The starting design is a 126-residue nanobody that sits against a PEP-utilizing enzyme from Proteus, mainly through its CDR2 and CDR3 loops. None of these binders has been made or tested: structures and binding effects alike are predictions.

Target sequence: MPNSINTNEHQLKGLAGSAGIIEGEVYLVHGPENFAEFPQNAILVARTTNPAWTALFYRASGIITESGGPLSHGAVTARELGLPAIMGVRNVLNILKNGQRVKVDGQKGVIEILS

Starting design: QVQLVESGGGLVQAGGSLRLSCAVSGRTSSIHAVGWFRQAPGKEREFVAGITERTGAIYVADSAKGRFTISRDNAKNSVYLQMDSLKPEDTALYYCAASESPNPEEMLNPDGYDYWGQGTQVTVSS

Predicted structure:
Amino acid sequence: MPNSINTNEHQLKGLAGSAGIIEGEVYLVHGPENFAEFPQNAILVARTTNPAWTALFYRASGIITESGGPLSHGAVTARELGLPAIMGVRNVLNILKNGQRVKVDGQKGVIEILS
Amino acid sequence: QVQLVESGGGLVQAGGSLRLSCAVSGRTSSIHAVGWFRQAPGKEREFVAGITERTGAIYVADSAKGRFTISRDNAKNSVYLQMDSLKPEDTALYYCAASESPNPEEMLNPDGYDYWGQGTQVTVSS
Repeated sequence: MPNSINTNEHQLKGLAGSAGIIEGEVYLVHGPENFAEFPQNAILVARTTNPAWTALFYRASGIITESGGPLSHGAVTARELGLPAIMGVRNVLNILKNGQRVKVDGQKGVIEILS
Repeated sequence: QVQLVESGGGLVQAGGSLRLSCAVSGRTSSIHAVGWFRQAPGKEREFVAGITERTGAIYVADSAKGRFTISRDNAKNSVYLQMDSLKPEDTALYYCAASESPNPEEMLNPDGYDYWGQGTQVTVSS
């Protein structure tokens, strides 16, 4: 069951995509136009991903998507690269903002907004 | 040609704390993850906690969650395992290990690690 509803005012929940815990700054990627400015080690936040986005995963420290689940391209790639990832976080592109610090727990599927 | 040296083990009473250190030296550019494993007598080596080198992503075994914290000091090329609320069941030889892969399927398994320290003994008395 997708779990996009906040469990409290500082947490978001989704589907576990790739285990691991990381803190980082959010950067929203809507499409290829955002690739050049993607900061090193940012938390990549996107509606979905596909193989063309693989280069960003090498720069990201964590992955959050609005769609997909444990077998999605984003989740599989994140596991291969050791990146914590949470999929299926409904409406996340409208909730998180560039520069926010979050804690991503990919095993629990929980995002904690730290600032 | 990577060397790992553990320190910080010892004897402690149940409920106590210890901090283990792992100094990593040599040709470290190929290292993508550092992990802590433990082995009690007569048992298989088991994963305790790990951290990736590029991003600092953390992995903690269920038996250690809430009690053990892994961290890294990049300036000292060292990885630490803070162990709180220790139990007699935590008694083991603790190993630091380094892997050339950040993939969790390889990091959580001893077979995924290319370099190993000699271990430091942790003994928790009741």

Numbering runs sequentially along each chain, not by an antibody scheme. In the binder's CDR2, R54, I58 and Y59 hydrogen-bond to the target's backbone, while T55 and A57 rest on target S61 and P84. In CDR3, P102, N103 and P104 lie along target residues R79 to G82. Every substitution is made in the binder, on the best design so far.

## Candidate 1

G56 grazes target I21 and I22, N103 rests on E80, and P104 on R79 and G82. How would you characterise the effect of G56Y, N103W and P104Q?

Predicted binding is greatly impaired. Y56 only brushes target I22, W103 skims R79 and E80, and Q104 hardly meets R79. The larger side chains apparently fit poorly, though none can be blamed alone.

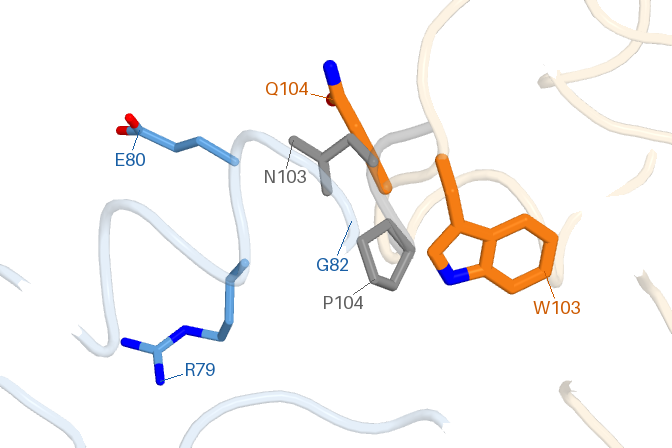
P104Q and N103W near target R79, E80 and G82, with old side chains gray, new ones orange and target residues blue. Throughout, dashed lines are the polar contacts of just the one model drawn; only those that persist from model to model count as bonds in the text.

## Candidate 2

P102 lies against target L81. In which direction does P102R push binding?

Downward, in the prediction. The arginine only skims target R79 to G82. A compact, nonpolar ring probably suits the leucine better than a long, charged chain.

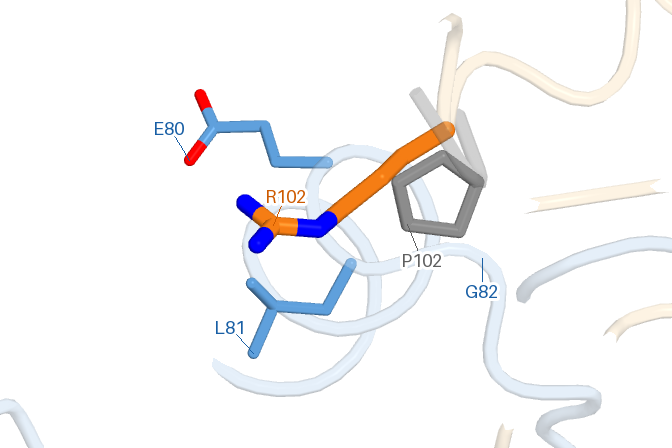
P102R beside target E80, L81 and G82.

## Candidate 3

I58 pairs backbones with target I21, Y59 hydrogen-bonds to the backbone of A19 and G82, and N103 touches E80. Would you expect I58H, Y59A and N103F to destabilise the complex?

Yes, severe destabilisation is predicted. The binder has no reliable placement, so contacts cannot identify the cause.

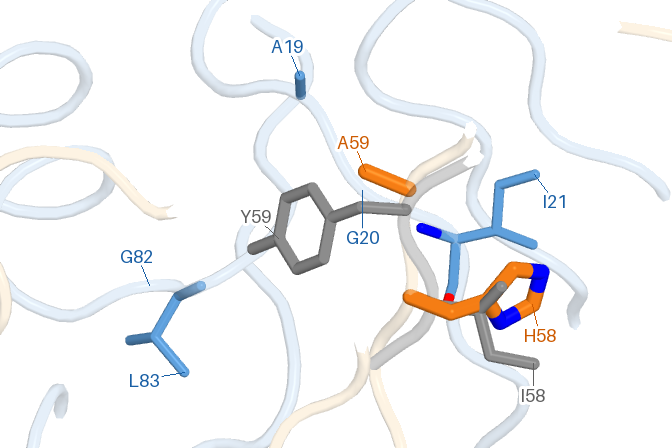
I58H and Y59A near target A19, G20, I21 and G82.

## Candidate 4

A57 nestles against target P84. Does A57V make the binder stick better?

No, modelled binding is far worse, and no convincing binding arrangement emerges. Valine adds just two methyl groups, which suggests very little spare room here.

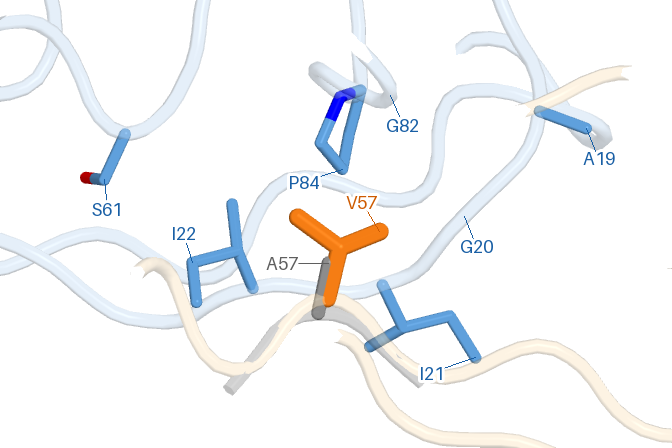
A57V laid onto the earlier pose, near target I21, I22 and P84.

## Candidate 5

R54 hydrogen-bonds to target N41 and the backbone of Y58 and A60. Following R54E, how does the binder compare with the best design so far?

It is predicted to bind far worse, and its position becomes uncertain. Glutamate is shorter and cannot donate hydrogen bonds to backbone carbonyls, so an anchor is probably lost.

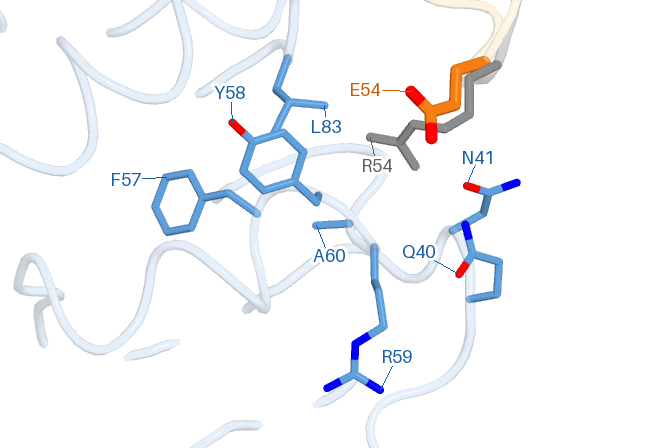
R54E laid onto the earlier pose, near target N41, Y58 and A60.

## Candidate 6

T52 grazes target G82, I58 pairs with I21, and N103 rests on E80. Does the variant with T52I, I58L and N103L retain less affinity?

Yes, it is expected to retain less. I52 finds no lasting contact, L58 keeps the backbone bond, and L103 shifts to target L81, while binder P104 leaves target R79. A displaced CDR3 may be responsible.

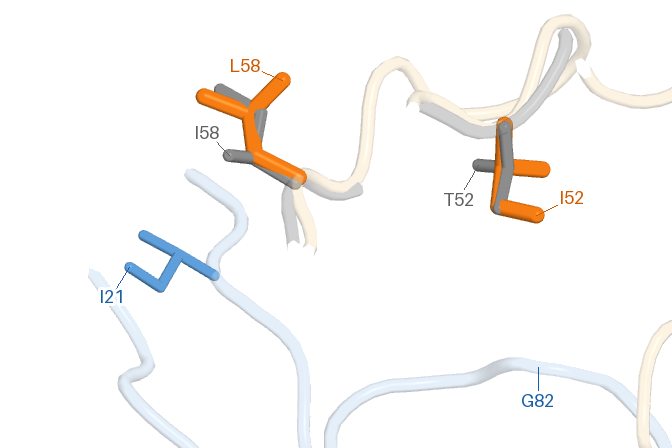
I58L and T52I beside target I21 and G82.

## Candidate 7

R54 bonds to target N41, Y58 and A60, T55 touches S61, and binder Y59 covers target A19 and G20. What is the outcome of R54L, T55S and Y59W?

Computed binding is badly impaired, with no dependable pose. Losing arginine's hydrogen bonds is a plausible cause, but the other substitutions may contribute.

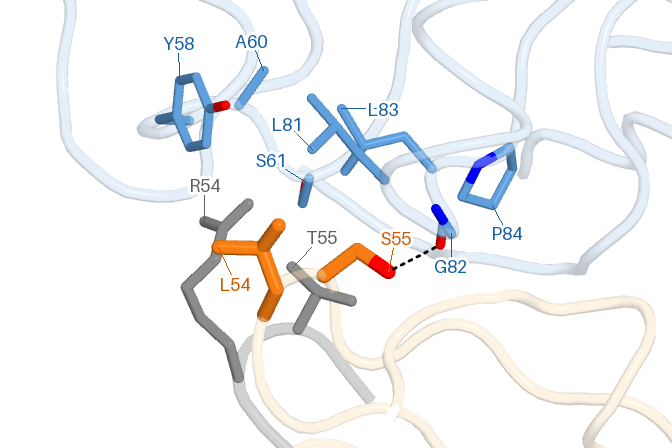
R54L and T55S near target Y58, A60, S61 and P84.

## Candidate 8

E106, in CDR3, has no lasting contact with the target. Which way does E106K move binding?

Upward, by prediction, and E106K is carried forward. The lysine makes no steady contact either, yet R54 gains a bond to the backbone of target F57, P102 meets G82, and N103 meets R79. The charge reversal may act indirectly, by changing how the loop settles.

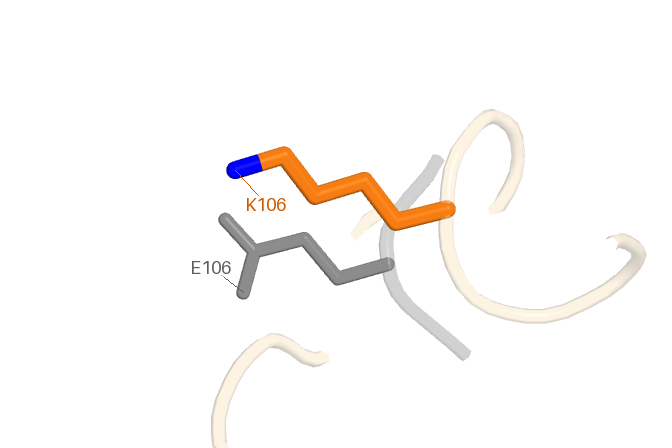
E106K, with no target residue close enough to draw.

## Candidate 9

S30, in CDR1, has no steady partner. P102 touches target L81 and G82, while N103 leans on R79 and hydrogen-bonds to E80. Should S30N, P102R and N103S destabilise the complex?

Yes, it is predicted to be much less stable. N30 stays unengaged, and R102 and S103 make only glancing contacts. Despite gains at target G82, the bond from R54 to target F57 disappears, as does a salt bridge from binder E105 to target R79. The CDR3 substitutions are the likelier cause.

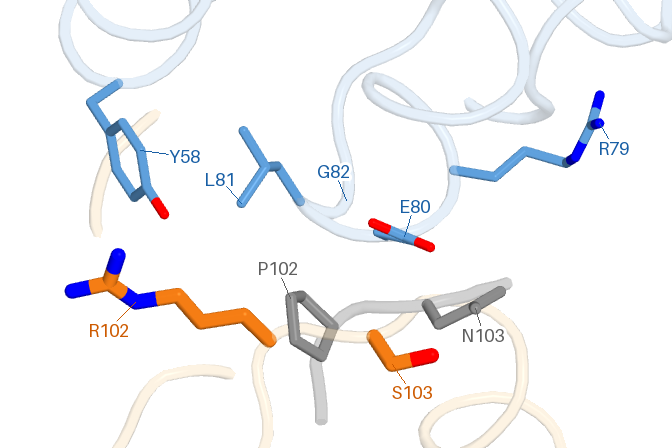
P102R and N103S near target Y58 and R79 to G82.

## Candidate 10

With K106 in place, P102 rests on target L81 and G82. Does P102R alone help the binder stick?

No, predicted binding is far worse. The arginine merely brushes target E80, L81 and G82. Binder P104 gains contact with G82, but N103 and E105 lose their hold on target R79, and R54 its bond to F57. Proline's rigidity may keep its neighbours positioned.

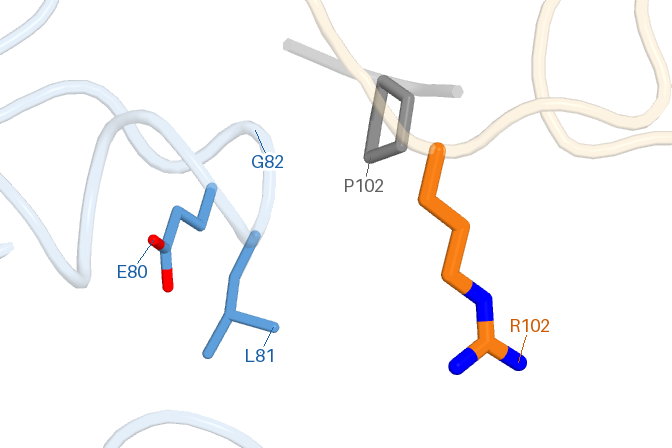
P102R beside target E80, L81 and G82.

## Candidate 11

N103 leans on target R79 and hydrogen-bonds to E80. After N103S, how does the binder compare with the best design so far?

It is modelled to bind worse. Serine hardly reaches R79, and the salt bridge from binder E105 is lost. In this loop arrangement, serine seems too short to replace asparagine.

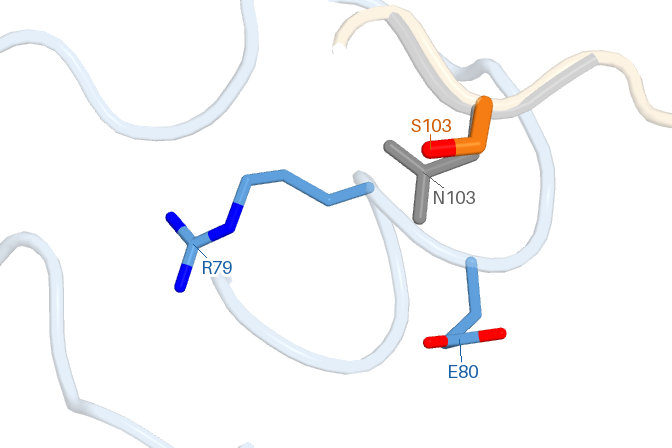
N103S beside target R79 and E80.

## Candidate 12

P104 now lies against target A19 and R79. Does the P104V variant retain less affinity?

No, it is predicted to hold more, and P104V is kept. Valine contacts target R79 and G82 and forms a backbone hydrogen bond with R79. Binder P102 and Y59 gain bonds to the G82 backbone, although P102's packing there and the contacts of N103 and E105 with R79 are lost. Unlike proline, valine has a backbone NH to donate, which probably helps the loop pair with the target.

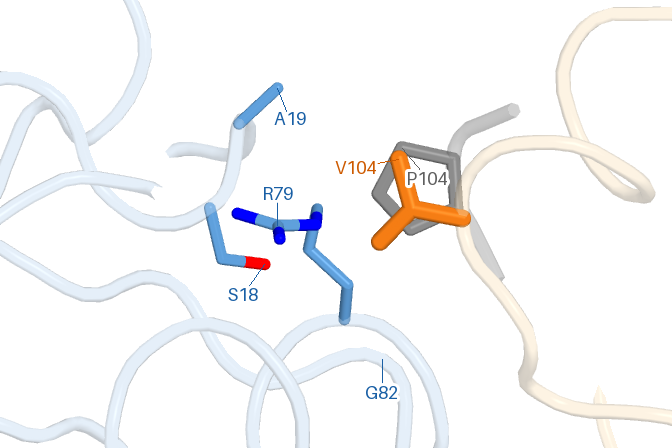
P104V near target S18, A19, R79 and G82.

## Candidate 13

R54 bonds to target N41, F57, Y58 and A60, G56 grazes I21 and I22, and A57 meets P84. How would you describe binding after R54H, G56L and A57L?

It is severely impaired in the prediction, with no trustworthy placement. Lost hydrogen bonds and crowding would both fit the earlier single substitutions at 54 and 57.

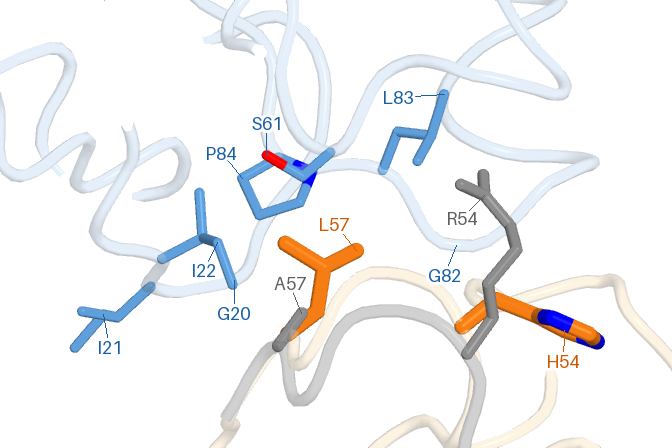
R54H and A57L laid onto the earlier pose, near target I22, S61 and P84.

## Candidate 14

With V104 next door, N103 touches and hydrogen-bonds to target E80. In which direction does N103S push binding now?

Nowhere much: predicted binding stays about level, and the substitution is not adopted. Serine rests on E80, while V104 loses contact with target G82. Asparagine may matter less because the R79 contacts it seemed to support are already gone.

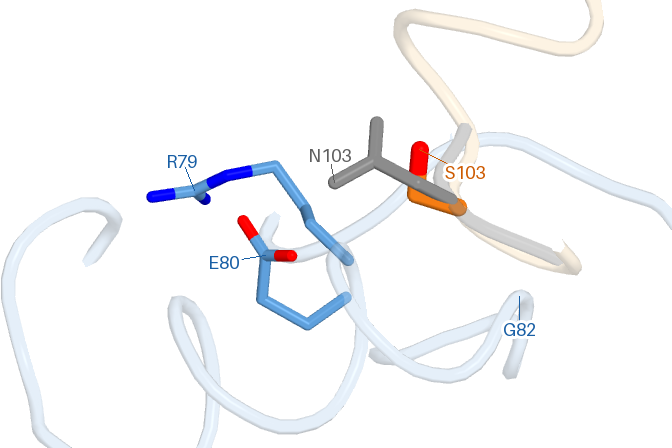
N103S beside target R79, E80 and G82.

## Candidate 15

R54 still bonds to target N41 and the backbone of F57, Y58 and A60. With K106 and V104 present, would you expect R54E to destabilise the complex?

Yes, the modelled complex is greatly destabilised and lacks a clear pose. The revised CDR3 apparently cannot compensate for losing arginine's bonds.

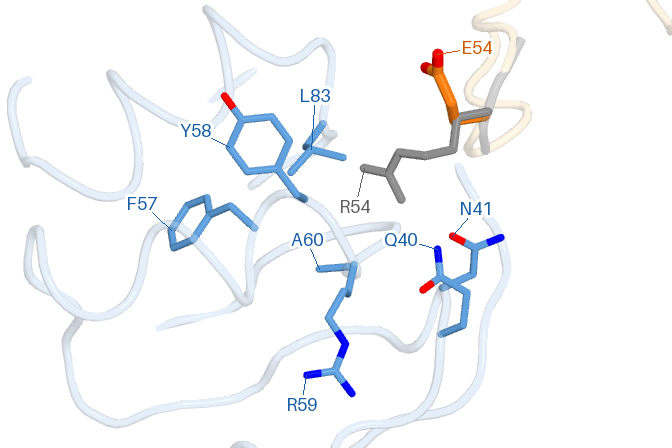
R54E laid onto the earlier pose, near target N41, F57, Y58 and A60.

## Candidate 16

T55 touches target S61, G56 brushes I21 and I22, and Y59 engages A19, G20 and G82. Do T55G, G56E and Y59D make the binder stick better?

No, computed binding is far worse, and the binder cannot be placed with confidence. Two acidic groups beside a largely nonpolar patch may be costly, though no contacts confirm this.

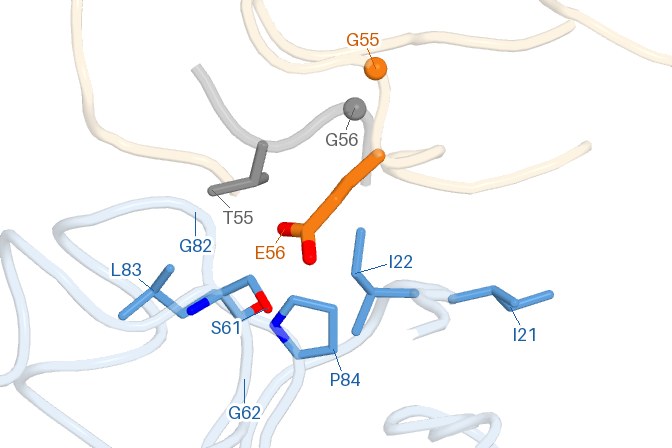
T55G and G56E laid onto the earlier pose, near target I21, I22 and S61.

## Candidate 17

Y59 covers target A19 and G20 and bonds to the backbone of A19 and G82. N103 bonds to target E80, and M107 has no steady partner. Following Y59N, N103S and M107I, how does the binder compare with the best design so far?

It is predicted to bind better, and all three are carried forward. N59 hydrogen-bonds to the backbone of target G20, S103 rests on E80, I107 stays unengaged, and V104 loses its packing against G82. N103S alone is about neutral on this background, which points toward the other two, but the contacts do not explain the gain.

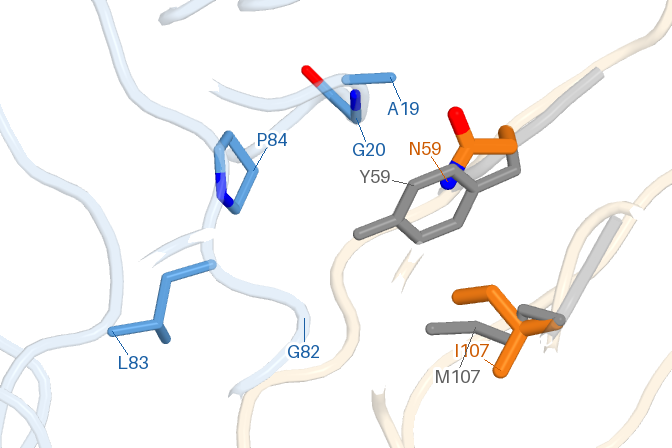
Y59N and M107I with target A19, G20 and G82.

## Candidate 18

R54 holds target N41, F57, Y58 and A60, binder I58 pairs with and leans on target I21, and N59 bonds to G20. Does the variant with R54S, I58V and N59G retain less affinity?

Yes, far less is predicted, and no reliable pose remains. Serine probably cannot span arginine's bonds, and glycine has no side chain to offer, but their effects cannot be separated.

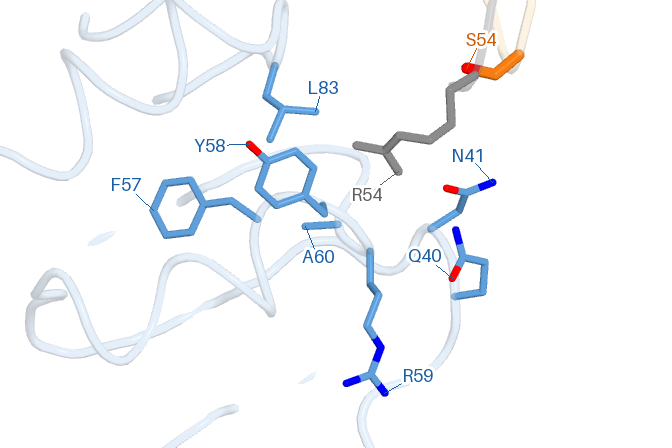
R54S laid onto the earlier pose, near target N41, F57, Y58 and A60.

## What the target wants

The best design overall is candidate 17, which carries Y59N, N103S, P104V, E106K and M107I and is predicted to bind far better than the start.

Final design: QVQLVESGGGLVQAGGSLRLSCAVSGRTSSIHAVGWFRQAPGKEREFVAGITERTGAINVADSAKGRFTISRDNAKNSVYLQMDSLKPEDTALYYCAASESPSVEKILNPDGYDYWGQGTQVTVSS

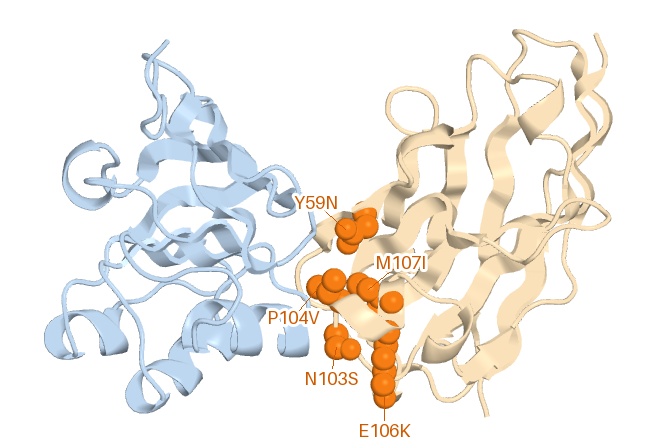
The whole final complex, with the target pale blue, the binder pale orange and side chains that differ from the start as orange spheres.

The predictions favor a binder that hydrogen-bonds to this target's exposed backbone. In CDR2, that means arginine at 54, reaching target N41 and the backbone of F57, Y58 and A60, and a small alanine at 57 against I22 and P84. T55 rests on target S61, I58 pairs with the strand at I21, and asparagine can serve at 59 by bonding to G20.

In CDR3, they favor proline at 102 against target L81 and valine at 104, whose backbone bonds to R79. With that valine present, either asparagine or serine suits 103. Lysine is preferred to glutamate at 106, despite making no steady contact.

The predictions argue against replacing R54, enlarging A57 or putting arginine at 102. Bulky or acidic residues at 56 and large hydrophobic ones at 103 also merit caution, although they appear only alongside other substitutions.